Engineering a minibinder against a ubiquitin-like domain

The target was a ubiquitin-like domain-containing protein from Rhabditina.

Target sequence: MDLNVIVYNKTRKLAGHSFKVAAPQAVTVAELKKLIEKTAGVPHALQCICYGSEQLEDSIRLEEIGVRSGYTIYSTPTLVEIPNLPNL

Starting binder sequence: SADMVRHLTRGLRRFVRRLNRKYGSPLFIELDRALARGASTEELERIGDRIVRLIAMSAKDLFLFQIGMIHLVPTIRQ

Folding the sequences together gives this model.
């Protein structure tokens, strides 16, 4: 499946950069983090993968939650230091 | 895609109802109802901004709420 990935940078702005990732149909979140690391250089251990309002566990397969080719996924830094965000 | 909009909308409505159980604000009810009737992206953003400004949520809940809104609203506009 082809996914659109949006990555937030460490400046705490919501300005992300997006790119496409070609992944196996049965891709897990853990595998996706590694593909994102290959493409964007973000260490997989520092990634939090979000789809809509859900933070996804590493063992989840994207197909299990109904994600399909062409869908968008967010990769963000860990949630430890994300304050109130006045802008969307 | 229309499928992604429906999927994201269902997810956000479930999350907003959970936030209402936790924090107890009519703003969450207002957002849930706006999502159900297919309100404009401008109305959804206005309600979302009020939630963010007026309701003290945990850092995790606030982040997931904001990501859910950021994910859904531009997808509707496509």

All structures and effects described here were computed, with each predicted complex judged at its interface, and none was measured.

Carrying Phe15Met + Phe63His + Ile67Val + Ile70Leu, the first variant was predicted to bind far worse than its parent, the starting sequence. In the parent, Phe15 had rested on target Ser53, Phe63 on target Cys50 and Thr76, Ile67 on target Tyr8, and Ile70 on target Leu14 and Tyr74. The variant could not be placed reliably on the target. Reshaping so many hydrophobic contacts together may have spoiled the fit.

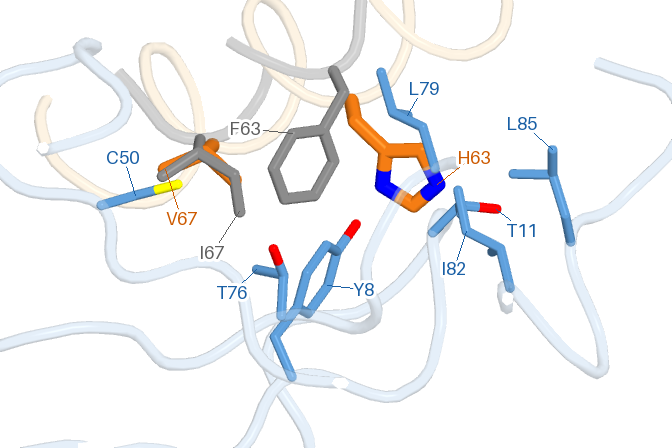
Phe63His and Ile67Val near target Tyr8, Cys50 and Thr76, with old side chains in gray, new ones in orange and target residues in blue. Throughout, dashed lines are the polar contacts of just the one model drawn; the text counts only contacts that most of the models share.

Met4Glu + Ala59Pro + Ile67Asn gave a better predicted binder. Glu4 kept the contact that methionine had made with target Tyr71 and added a hydrogen bond to the backbone of target Thr72. Asn67 exchanged packing on target Tyr8 for a hydrogen bond to the backbone of target Gly52, while Pro59 only grazed the target. Elsewhere, binder Asp3 gained a salt bridge to target Arg68, and binder Ile70 lost target Tyr74. Pairing polar side chains with exposed backbone plausibly helped, although no edit was tested alone. This variant became the parent sequence.

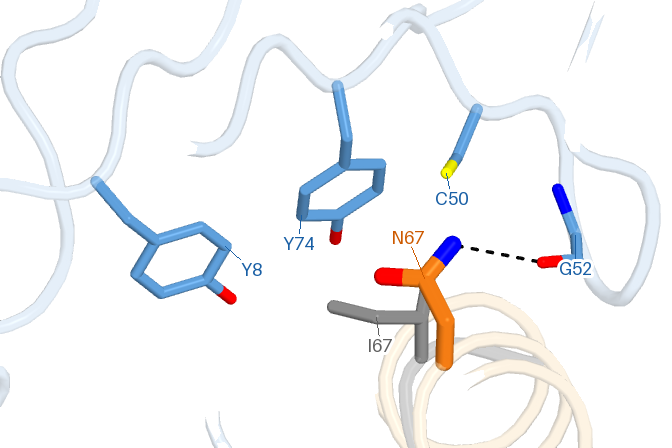
Ile67Asn among target Tyr8, Cys50, Gly52 and Tyr74.

With Leu8Phe + Pro59Phe + Lys60His + Leu64Ser in place, the binder fell far short of the parent in prediction, and no dependable complex emerged. Leu8 had packed against target Tyr51 and Leu64 against target Ser53, whereas Pro59 and Lys60 had been marginal. A rigid ring at position 8 may have crowded the tyrosine, and serine at 64 offered little surface for packing.

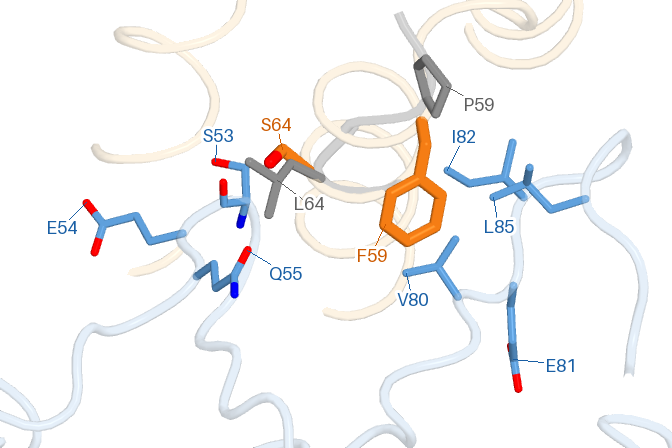
Pro59Phe and Leu64Ser, overlaid on the parent's pose, near target Ser53, Gln55, Ile82 and Leu85.

What Asp3Glu + Gln66Arg + His71Ser produced was weaker predicted binding. Glu3 preserved the salt bridge to target Arg68, and Arg66 reached target Asn87. His71, however, had nestled among target Tyr51, Gly52, Thr72 and Tyr74 and hydrogen-bonded to the Gly52 backbone, whereas serine merely brushed Gly52 and Tyr74. Losing a ring that could both pack and hydrogen-bond was the likeliest cause.

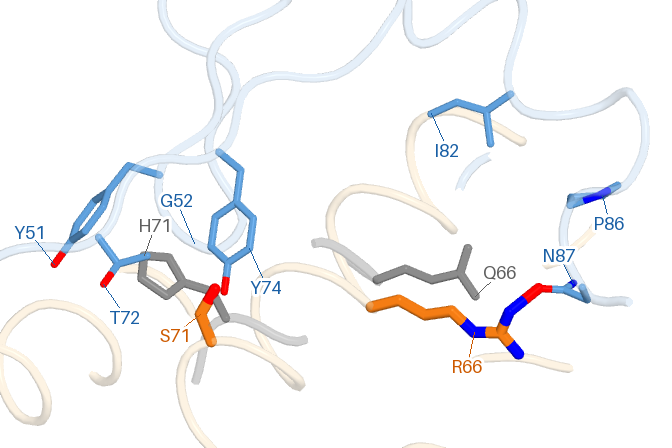
His71Ser and Gln66Arg with target Tyr51, Gly52, Thr72, Tyr74 and Asn87.

Carrying Glu4Pro + Leu12Trp + Leu64Ala, the binder was severely impaired in predicted binding and had no well-defined position on the target. Proline could not supply the side-chain hydrogen bond from Glu4 to target Thr72. Tryptophan added bulk where Leu12 had skimmed target Ser53, and alanine removed most of the side chain that Leu64 had laid against that serine. Any of these could have contributed.

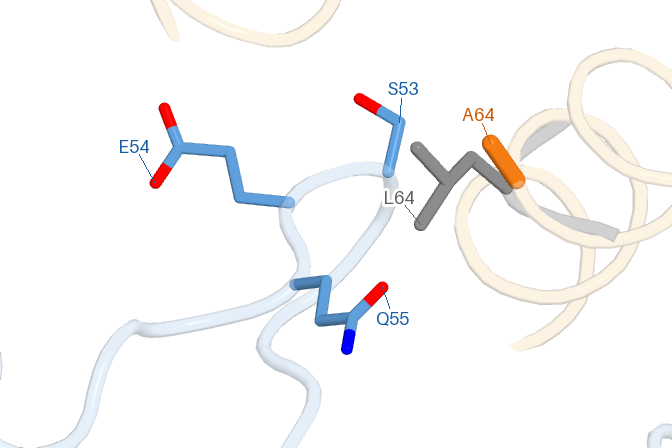
Leu64Ala, overlaid on the parent's pose, beside target Ser53, Glu54 and Gln55.

His7Ile + Leu12Asp gave a much worse predicted binder, again without a credible complex. His7 had packed against target Tyr51, Gly66 and Tyr71 and hydrogen-bonded to the backbone of target Ile65, a bond that an isoleucine side chain cannot make. Aspartate at 12 may also have unsettled the binder's first helix by putting a charge in place of a leucine.

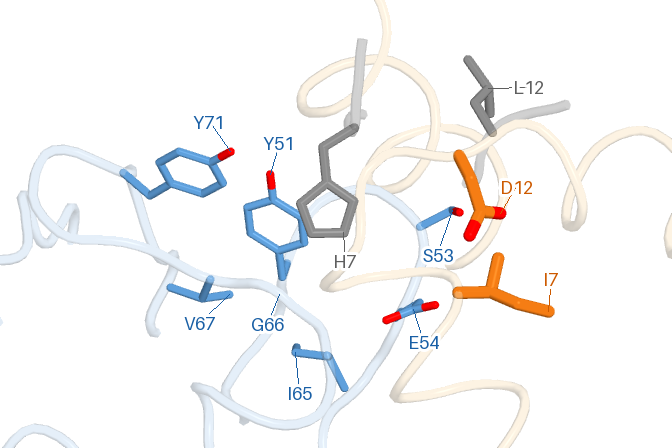
His7Ile and Leu12Asp, overlaid on the parent's pose, with target Tyr51, Ser53, Ile65, Gly66 and Tyr71.

With Ala2Pro + Leu54Ala + Asn67Ile + Thr75Ala in place, the binder roughly matched the parent in predicted binding and was not adopted. Positions 2, 54 and 75 made no stable target contact before or after. The restored Ile67 gave up the hydrogen bond to target Gly52, and binder Asp3 lost its salt bridge, while binder Gln66 gained a hydrogen bond to the backbone of target Leu85. Either the changes offset one another or the lost interactions mattered less than they had appeared to.

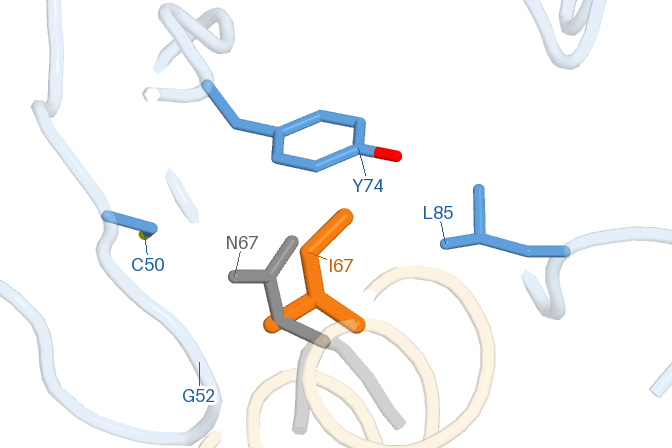
Asn67Ile near target Gly52, Tyr74 and Leu85.

What Asp49Glu + Leu62Ala + Ile70Pro produced was far weaker predicted binding, with no trustworthy placement. Of the original residues, only Ile70 had steadily touched the target, at Tyr8. Proline lacks the backbone NH needed within a helix, so it may have distorted the binder's fourth helix right beside His71.

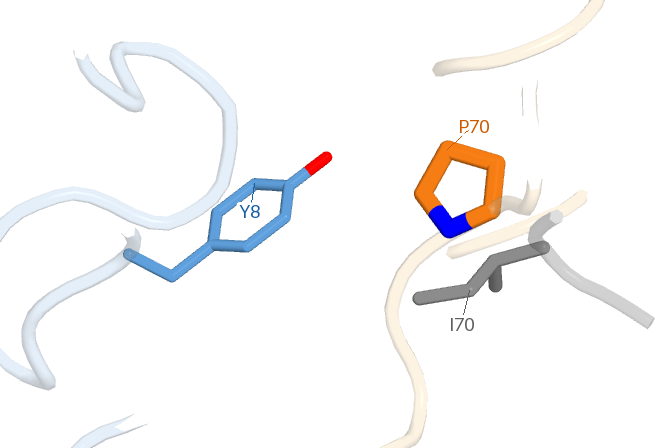
Ile70Pro beside target Tyr8.

Carrying Ala56Arg + Phe63Lys, the binder was improved in predicted binding. Phe63 had packed on target Thr76 and Ile82, whereas Lys63 hydrogen-bonded to Thr76 and to the backbone of target Pro77. This patch apparently accepted a long, flexible hydrogen-bond donor as well as a ring. Position 56, in a binder loop, made no lasting target contact with either residue, though an indirect effect could not be excluded. Both edits passed into the parent sequence.

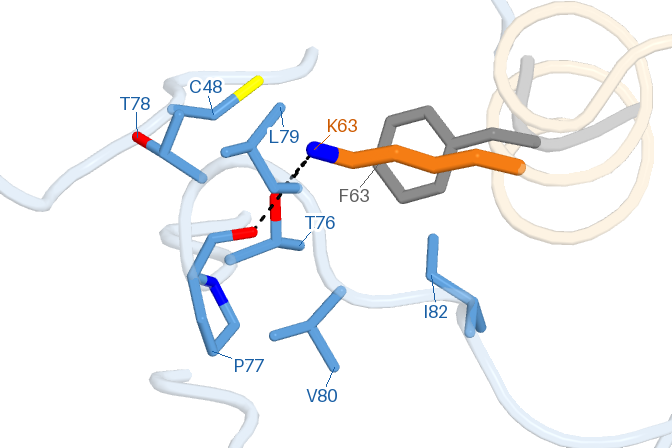
Phe63Lys with target Thr76, Pro77 and Ile82.

Asn20Ala + Gly48Glu + Gln66Thr + His71Asn gave a much worse predicted binder. Position 20 stayed out of the interface. Glu48 formed a salt bridge with target Arg12, and Thr66 packed on that arginine but lost the hydrogen bond from Gln66 to the backbone of target Pro83. Asn71 retained the contacts with target Gly52 and Tyr74, including the Gly52 hydrogen bond, but lost those with target Tyr51 and Thr72. Together with the serine result, this suggested that the site needed the fuller reach of histidine.

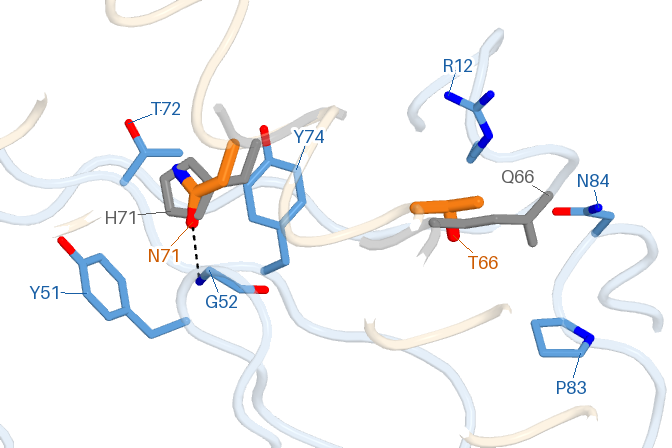
His71Asn and Gln66Thr with target Arg12, Tyr51, Gly52, Thr72, Tyr74 and Pro83.

With Ala2Arg + Gly11Arg + Lys63Phe + Pro74His in place, the binder outperformed the parent in prediction. Gly11 had scarcely reached target Ser53, but Arg11 lay against target Tyr51 and formed a salt bridge with target Glu54, as binder Arg14 now also did. Phe63 traded the lysine's hydrogen bonds for packing on target Arg12, Cys50 and Thr76. His74 newly met target Leu14, while Arg2 made no steady contact. These gains seemed to outweigh the loss of packing between binder Asn67 and target Tyr74 and of the hydrogen bond from binder His71 to target Thr72. Removing glycine and proline may also have steadied the helices. All these edits were carried forward as the new parent sequence.

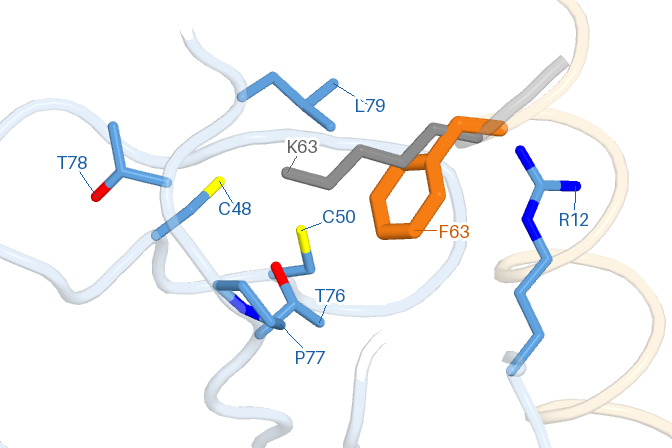
Lys63Phe with target Arg12, Cys50, Thr76 and Pro77.

What Asp3Asn + Glu4Arg + Leu62Glu produced was a steep drop in predicted binding. Arg4 still packed on target Tyr71, but its hydrogen bond went to the backbone of target Gly70 instead of Thr72. Asn3 lost the aspartate's faint contact with target Arg68, and position 62 remained uninvolved. Replacing two acidic residues with a neutral and a basic one probably suited the neighborhood of Arg68 poorly.

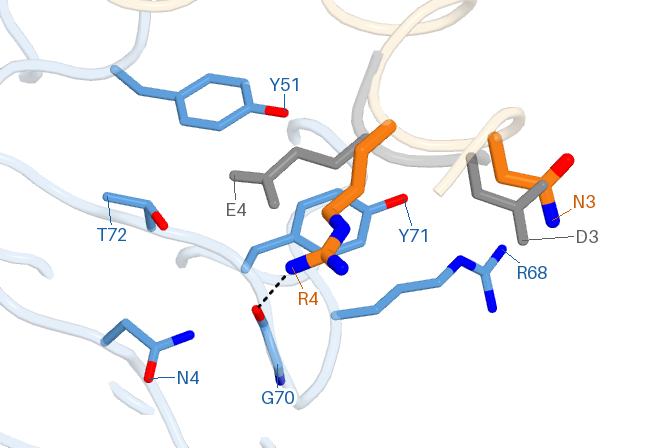
Glu4Arg and Asp3Asn near target Arg68, Gly70, Tyr71 and Thr72.

Carrying Glu4Arg + Leu8Phe + Arg11Asn + Phe63Ile, the binder was greatly impaired in predicted binding, and its placement was uncertain. The edits altered the residues facing target Thr72, Tyr51, Glu54 and Cys50, respectively. Short, neutral asparagine could not reproduce the Arg11 salt bridge, but with every edit falling on an interface residue, the causes could not be separated.

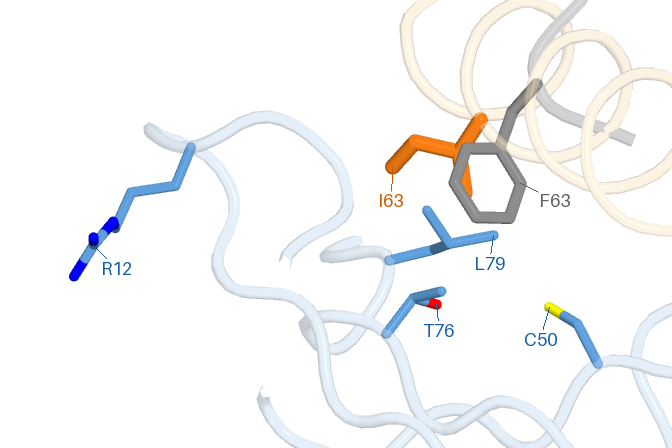
Phe63Ile near target Arg12, Cys50 and Thr76.

Leu8Phe + Arg11Asn + Leu62Phe + Leu64Pro gave a far worse predicted binder with no reliable pose. Both residues changed in the first helix had packed on target Tyr51. Leu62 had made no steady contact, but Leu64 had covered target Ser53, Glu54 and Gln55, and proline there risked both that packing and the fourth helix itself.

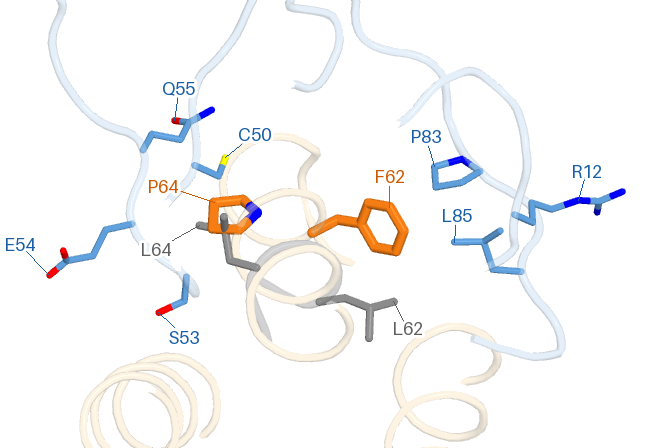
Leu64Pro and Leu62Phe with target Arg12, Cys50, Ser53, Glu54 and Gln55.

With Glu4Ile + Leu64Tyr + Gln66Asp + Asn67Ser in place, the binder trailed the parent by a wide predicted margin, and no convincing complex formed. Isoleucine lacked the polar group that Glu4 had offered to target Thr72. Serine may have been too short for the hydrogen bonds from Asn67 to target Tyr8 and Gly52, and tyrosine too bulky for the place of Leu64. Gln66 had no persistent contact to lose.

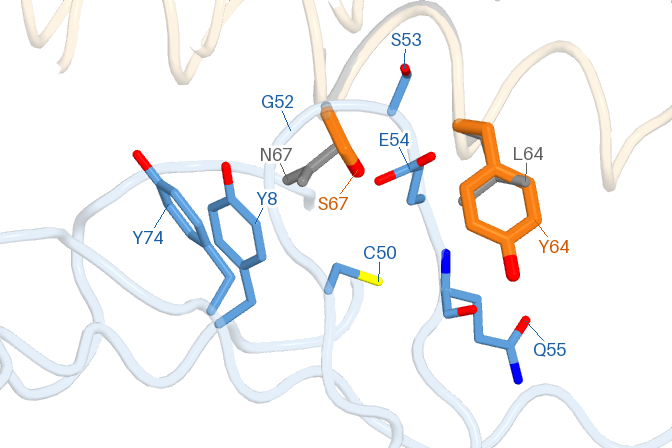
Leu64Tyr and Asn67Ser, overlaid on the parent's pose, with target Tyr8, Gly52, Ser53, Glu54 and Gln55.

What Asp3Glu + Glu4Gln + Asn67Phe produced was much weaker predicted binding. Glu3 formed a salt bridge with target Arg68, and Phe67 packed on target Tyr8, Cys50 and Tyr74. Binder Met69 and His74 also picked up packing contacts, and binder His71 exchanged packing on target Thr72 for a hydrogen bond to its backbone. However, Gln4 lost its own bond to Thr72, and position 67 lost those to Tyr8 and Gly52. Since isoleucine had earlier been tolerated at 67, the bulk of phenylalanine or the loss of Glu4 were plausible causes, though the contacts did not settle the matter.

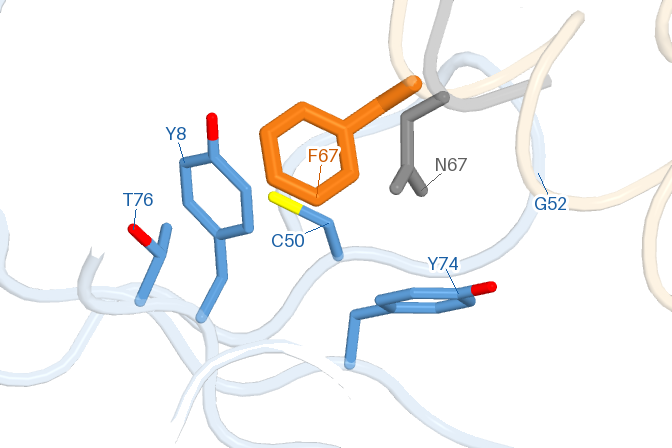
Asn67Phe among target Tyr8, Cys50, Gly52 and Tyr74.

The best design was therefore the parent sequence established by Ala2Arg + Gly11Arg + Lys63Phe + Pro74His. It differed from the start by Ala2Arg + Met4Glu + Gly11Arg + Ala56Arg + Ala59Pro + Ile67Asn + Pro74His, was predicted to bind far better, and had a confidently modelled interface.

Final binder sequence: SRDEVRHLTRRLRRFVRRLNRKYGSPLFIELDRALARGASTEELERIGDRIVRLIRMSPKDLFLFQNGMIHLVHTIRQ

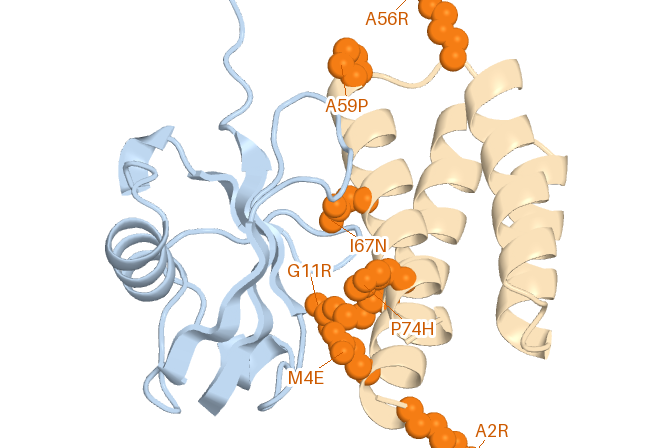
The final complex, with the target in pale blue, the binder in pale orange and side chains that differ from the start as orange spheres.

The predictions favored a binder that held the target loop from Tyr51 to Gln55 with its first and fourth helices. In the first helix, they favored glutamate at 4 for the target Thr72 backbone, histidine at 7 for target Tyr51 and the Ile65 backbone, leucine at 8 against Tyr51, arginines at 11 and 14 for target Glu54, and phenylalanine at 15 on target Ser53. In the fourth, they favored leucine at 64 over target Ser53 to Gln55, histidine at 71 among target Tyr51, Gly52 and Tyr74, and histidine at 74 on target Leu14. Binder Gly68 lay close enough to target Gly52 for a hydrogen bond between their backbones. There was more latitude at 63, where phenylalanine or lysine served beside target Thr76, and at 67, where asparagine bonded to target Tyr8 and Gly52 but isoleucine was tolerated.

The predictions disfavored variants that replaced binder Glu4, His7, Arg11 or Leu64, enlarged Leu8, shrank His71, or put proline at 64 or 70. Added salt bridges to target Arg12 or Arg68 did not rescue variants that had lost central contacts. Because the edits always came in groups, these preferences were inferences, best supported where they recurred, as at binder positions 4, 8, 64 and 71.